Target, a PIN domain-containing protein: MSQESPLSGGKEVIVDANIFIAIGDPSNTKFVQFRSAVQTAGVVLKLPRRVIGEVGGRDTYRVQTALDEGWAEIIDAPDPTDGDAVAASDIARRTIANMTDKPEHEVEKTDTILAGLAIQYVRDRSTSGVIVLTDDKPAKEGIQNAVTAQGYTGTIEVYGLADIIGDEPGGSMRLI

Starting binder, a 73-residue minibinder: QEERERRAREAIRKFIRYLRRRARRYGRISREEVERLVRTFLDFYEEMYGEIDDDYEELFEEMLERYREIAGQ

Modelled complex:
Amino acid sequence: MSQESPLSGGKEVIVDANIFIAIGDPSNTKFVQFRSAVQTAGVVLKLPRRVIGEVGGRDTYRVQTALDEGWAEIIDAPDPTDGDAVAASDIARRTIANMTDKPEHEVEKTDTILAGLAIQYVRDRSTSGVIVLTDDKPAKEGIQNAVTAQGYTGTIEVYGLADIIGDEPGGSMRLI
Amino acid sequence: QEERERRAREAIRKFIRYLRRRARRYGRISREEVERLVRTFLDFYEEMYGEIDDDYEELFEEMLERYREIAGQ
């Protein structure tokens, strides 16, 4: 019996660049497994523009494939007038800076953008929840702290690639 | 040009309104917290609309000073 994925068609799923980097090209076993999990759950991944840039642009094979096949779509940056999203991102930035012993201005903008988007989506949409996918441990903690501080524990959840496809040794599964 | 200025002023007005609501909810907000929130607002704005002109930064600083004066009374 397969391990049930945390993905659900009623949830909004926002994805960090490191997930798309980790799954590799469409022939990679991890890519095939990830696509299957996303499609089986009936979700359409939300890819922020900055994430697409970090992966290598929308013309990269893996991004173009996800867009063309319809299991991912591009979304905009957080609305700056949403003060709760701004506040959540501030908490995430401070958390990440503390964990990584960096000044706040050296924290990657992508991590704070993901926190802001999660808050906006849970507030602005009639949804059963929001999932943020990232393999970056400081980002996970920063987003989780922001979620807790804003009162969305359990409604916004953060998972990594292994939570979706398991810890299998990776590689190309097949061609054609 | 004028549409970009109108959009920036509207976004700033909405953000200052948020800061006022936040101050009422939690009591006084420290200047350090306001400055951090302003930085995050600017990051989001730049990400959505592109680079912020120097004129907008000056306007925003003026609005922050006015907010501090009102909140400090």
């Amino acid at each position: 019996m397969s391990q049930e994925s945390p993905l659900s068609g009623g949830k909004e799923v926002i994805v960090d660049a490191n997930i798309f980097i980790a799954i590799g090209d469409p022939s990679n076993t991890k890519f095939v497994q990830f696509r299957s999990a996303v499609q089986t759950a009936g979700v359409v991944l939300k890819l922020p523009r900055r994430v697409i840039g970090e992966v290598g642009g929308r013309d990269t094979y893996r991004v173009q494939t996800a867009l063309d096949e319809g299991w991912a779509e591009i979304i905009d940056a957080p609305d700056p007038t949403d003060g709760d999203a701004v506040a959540a991102s501030d908490i995430a930035r401070r958390t990440i800076a503390n964990m990584t012993d960096k000044p706040e201005h050296e924290v990657e903008k992508t991590d704070t953008i993901l926190a802001g988007l999660a808050i906006q989506y849970v507030r602005d949409r009639s949804t059963s929840g929001v999932i943020v996918l990232t393999d970056d441990k400081p980002a996970k903690e920063g987003i989780q702290n922001a979620v807790t501080a804003q009162g969305y524990t359990g409604t916004i959840e953060v998972y990594g690639l292994a939570d979706i496809i398991g810890d299998e040794p990776g590689g190309s599964m097949r061609l054609i | 040009q004028e549409e970009r200025e109108r959009r920036a002023r509207e976004a700033i007005r909405k953000f200052i309104r948020y800061l006022r609501r936040r101050a009422r909810r939690y009591g006084r907000i420290s200047r350090e917290e306001v400055e951090r929130l302003v930085r995050t607002f600017l990051d989001f704005y730049e990400e959505m609309y592109g680079e912020i002109d120097d004129d907008y930064e000056e306007l925003f600083e003026e609005m922050l000073e006015r907010y501090r004066e009102i909140a400090g009374q």

The site centred on the target's Pro78–Thr81 loop and the following helix, from Gly83 to Arg94, with Arg50, Lys109 and Ile113 nearby. The binder met it with its first two helices. All structures and binding effects here were computed, and none has been tested experimentally. Each variant was compared with the template, meaning the best design up to that point.

## Variant 1: A11G

Binder Ala11, in helix 1, only grazed target Thr81. A11G likely made the binder looser than the template. Glycine grazed the same residue, so the contacts explained little, though its flexibility may have destabilized the helix.

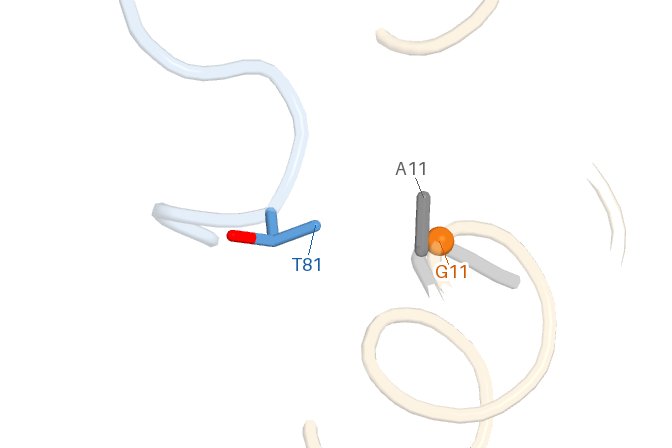
A11G beside target Thr81, with the old side chain gray, the new one orange and target residues blue. These views use one predicted model apiece and draw its polar contacts as dashes; some don't hold up in repeat predictions, and the text doesn't count them.

## Variant 2: E46P

Binder Glu46, in helix 2, formed a salt bridge with target Lys109. By the model's reckoning, E46P bound more weakly than the template. Proline made no steady target contact and, lacking a backbone NH, probably also disturbed the helix.

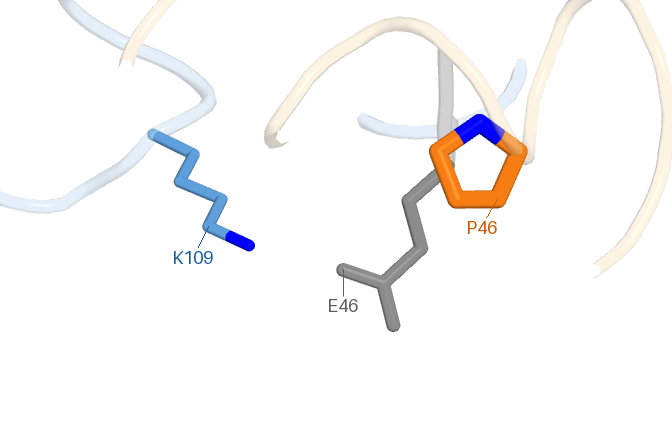
E46P with target Lys109.

## Variant 3: E47L

Binder Glu47, in helix 2, lay against target Arg50, Ala77 and Ile113, pairing its charge with Arg50. Given E47L, the binder was expected to bind worse. Leucine touched Arg50 and Lys109, with a backbone hydrogen bond to Arg50, but that probably could not replace the salt bridge.

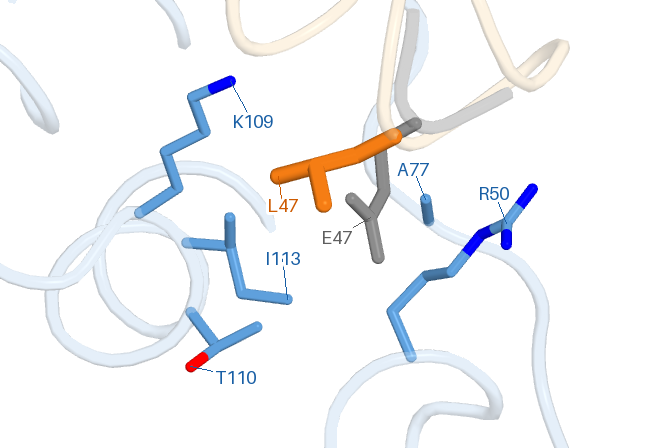
E47L among target Arg50, Ala77, Lys109 and Ile113.

## Variant 4: Y45Q

Binder Tyr45, in helix 2, rested on target Pro80. Y45Q likely loosened binding. Glutamine still reached Pro80, but an aromatic face probably suited the proline ring better than a flexible amide did.

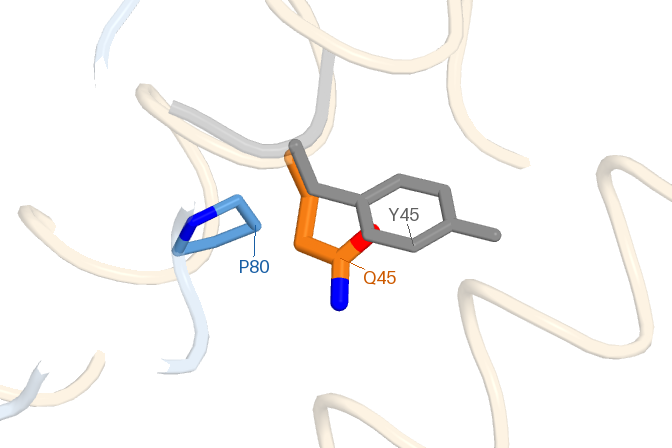
Y45Q beside target Pro80.

## Variant 5: T40R

Binder Thr40, in helix 2, touched target Val86 and hydrogen-bonded to Arg93. The model rated T40R a weaker binder than the template. Arginine gained a salt bridge with target Asp90 but gave up both original interactions. Its positive charge also sat close to Arg93, where repulsion probably added to the cost.

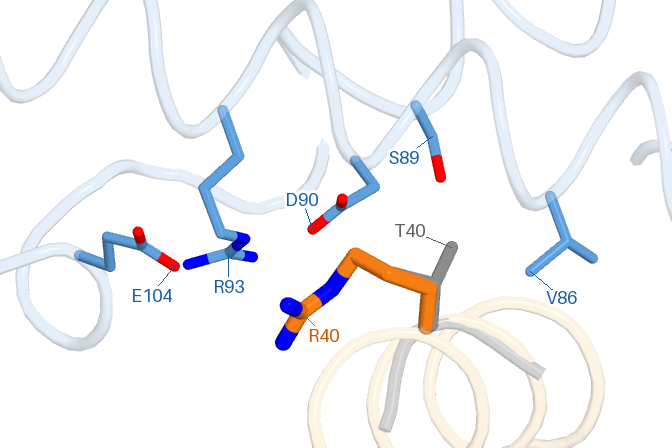
T40R with target Val86, Asp90 and Arg93.

## Variant 6: Y49K

Binder Tyr49, in helix 2, barely reached target Pro80. With Y49K, binding was predicted to be far worse. Lysine settled against Pro80, while binder Leu37 lost target Val86 and binder Glu47 lost Ala77. The tyrosine's faint contact could not explain so large a drop; perhaps its ring supported the binder's own fold.

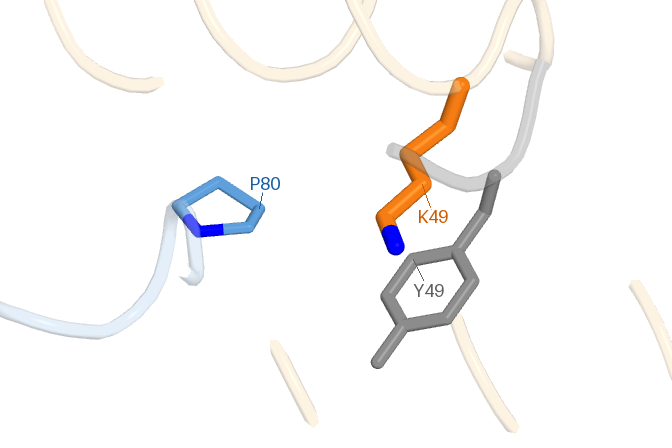
Y49K beside target Pro80.

## Variant 7: F41I

Binder Phe41, in helix 2, packed against target Pro80. F41I likely made the binder much looser. Isoleucine touched Val86 instead, binder Phe15 lost Val86, and binder Tyr18 lost its hydrogen bond to target Gly83. The ring may have both covered Pro80 and kept helix 1 in position.

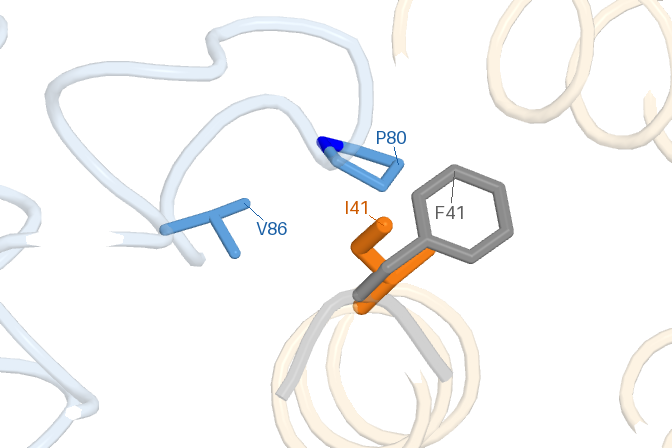
F41I with target Pro80 and Val86.

## Variant 8: Y18W

Binder Tyr18, in helix 1, lay against target Gly83 and Asp84 and hydrogen-bonded to the Gly83 backbone. By the model's reckoning, Y18W was a stronger binder, and it became the template. Tryptophan gave up the hydrogen bond and covered Gly83 and Ala87. Such small residues leave a helix surface open, which probably suited the broader ring.

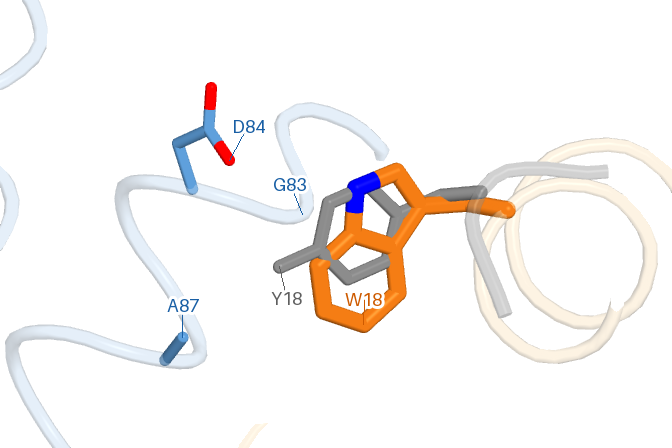
Y18W with target Gly83, Asp84 and Ala87.

## Variant 9: T40R

In the Trp18 template, binder Thr40 still touched target Val86 and hydrogen-bonded to Arg93. Given T40R, this binder was expected to bind worse. Arginine lay against target Asp90 and Arg93, this time without a salt bridge. The repeat supported the idea that a positive charge fitted poorly beside Arg93.

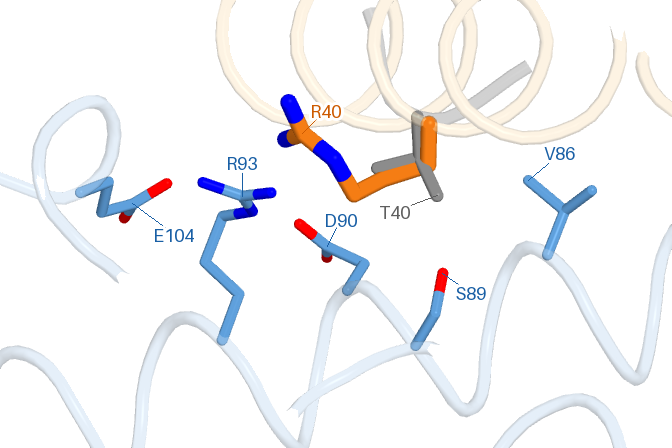
T40R in the Trp18 template, with target Val86, Asp90 and Arg93.

## Variant 10: L37T

Binder Leu37, in helix 2, nestled against target Val86, Ala87 and Asp90. L37T likely loosened binding greatly. Threonine kept Val86 and hydrogen-bonded to Asp90, but lost Ala87, and binder Arg36 lost its salt bridge with Asp90. The new polar contact apparently could not make up for leucine's nonpolar bulk.

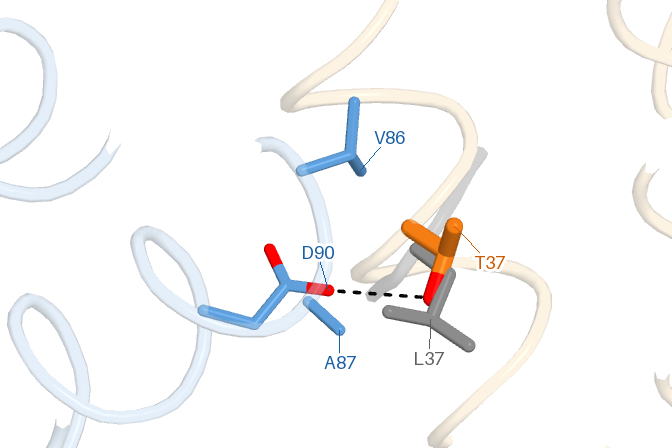
L37T against target Val86, Ala87 and Asp90.

## Variant 11: T40Q

Binder Thr40 again started with its contact to target Val86 and its hydrogen bond to Arg93. The model rated T40Q stronger than the template, so Gln40 was carried forward with Trp18. Glutamine kept both interactions and also reached target Ser89, while binder Phe44 traded target Ala85 for Thr112. The benefit probably came from extra reach without arginine's charge.

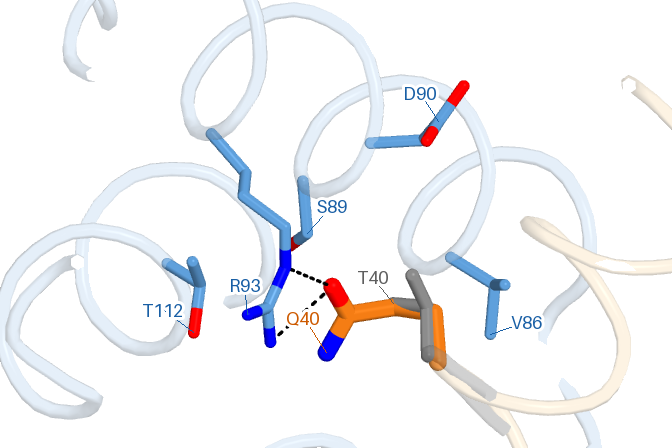
T40Q with target Val86, Ser89, Arg93 and Thr112.

## Variant 12: F44A

Binder Phe44, in helix 2, spanned target Pro78, Pro80, Val86, Ser89, Thr112 and Ile113. With F44A, binding was predicted to be worse. Alanine reached only Pro80, probably leaving a largely nonpolar hollow unfilled.

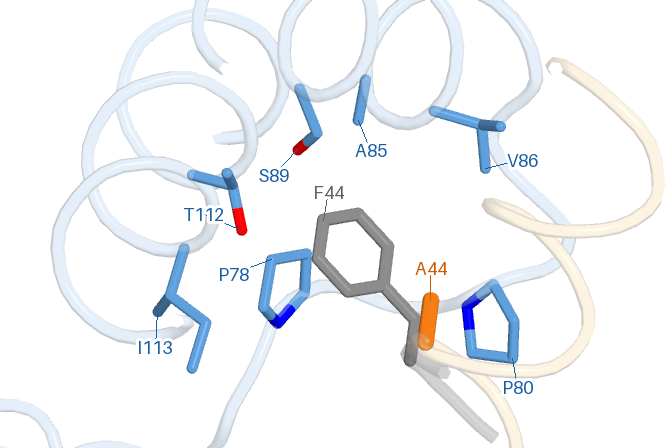
F44A among target Pro78, Pro80, Val86, Ser89, Thr112 and Ile113.

## Variant 13: M48V

Binder Met48, in helix 2, lay along target Asp79 and Pro80. M48V likely made the binder much looser. Valine touched Ala77 and Pro80 but not Asp79, and binder Phe44 lost target Thr112. A short, beta-branched side chain probably followed the loop less well than flexible methionine, and is also less favorable in a helix.

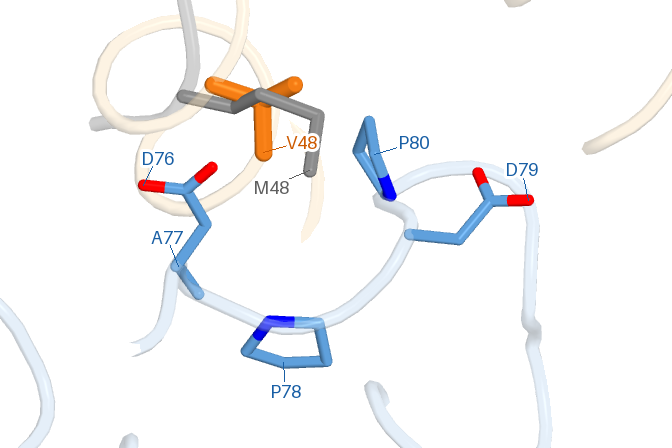
M48V along the target segment from Asp76 to Pro80.

## Variant 14: A71V

Binder Ala71, in helix 3, had no steady contact with the target. By the model's reckoning, A71V bound about as well as the template, which stayed unchanged. Valine also remained clear of the target, which probably explained the indifference.

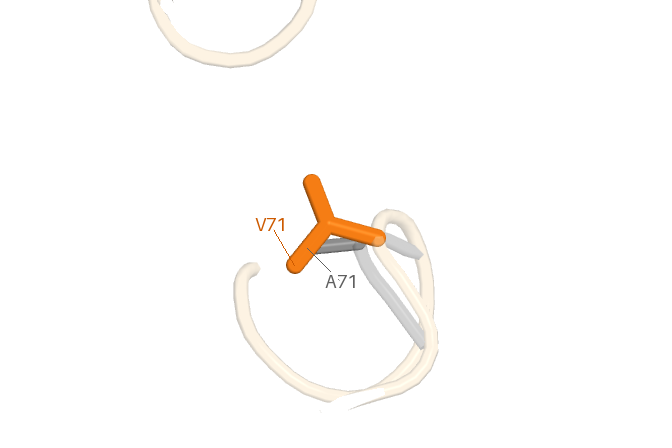
A71V, with no target residue near enough to draw.

## Variant 15: L37S

Binder Leu37 still sat against target Val86, Ala87 and Asp90. Given L37S, the binder was expected to bind far worse. The model could not place this variant reliably, so no new contacts could be assigned. As with threonine, a small polar side chain was probably a poor substitute for leucine.

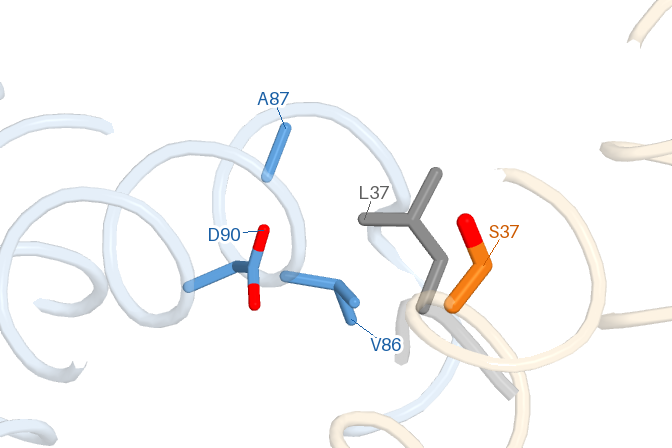
L37S with target Val86, Ala87 and Asp90.

## The best design and the target's preferences

The best design carried Y18W and T40Q: QEERERRAREAIRKFIRWLRRRARRYGRISREEVERLVRQFLDFYEEMYGEIDDDYEELFEEMLERYREIAGQ

It was predicted to bind far better than the starting binder, with a confidently modelled interface.

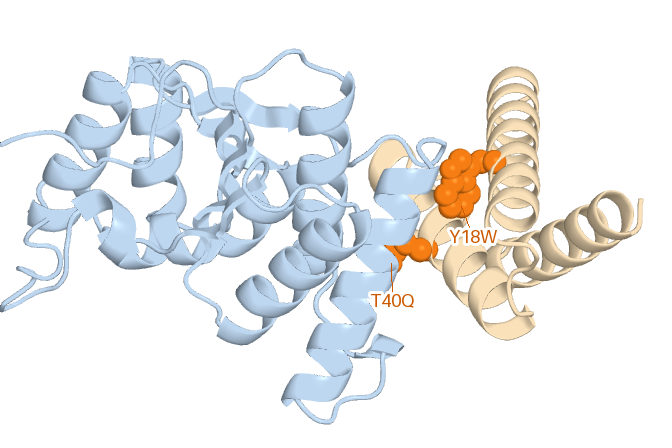
The final complex, with the target pale blue, the binder pale orange and the changed side chains as orange spheres.

The predictions favored large nonpolar side chains at the binder's core contacts: Trp18 over target Gly83 and Ala87, Leu37 against Val86 and Ala87, and Phe44 between the proline-containing loop and Ile113. Around target Pro80, they favored the rings of binder Phe41 and Tyr45 and the flexible Met48, with Tyr49 retained despite its slight contact.

Among the binder's polar positions, they favored neutral, hydrogen-bonding Gln40 beside target Arg93 and acidic Glu47 facing Arg50. Binder Arg36 and Asp43 formed salt bridges with target Asp90 and Arg93, though neither was mutated to test its value.

The predictions argued against arginine at binder position 40, small polar residues at 37, shorter side chains at 41, 44 and 48, and helix-disrupting glycine at 11 or proline at 46.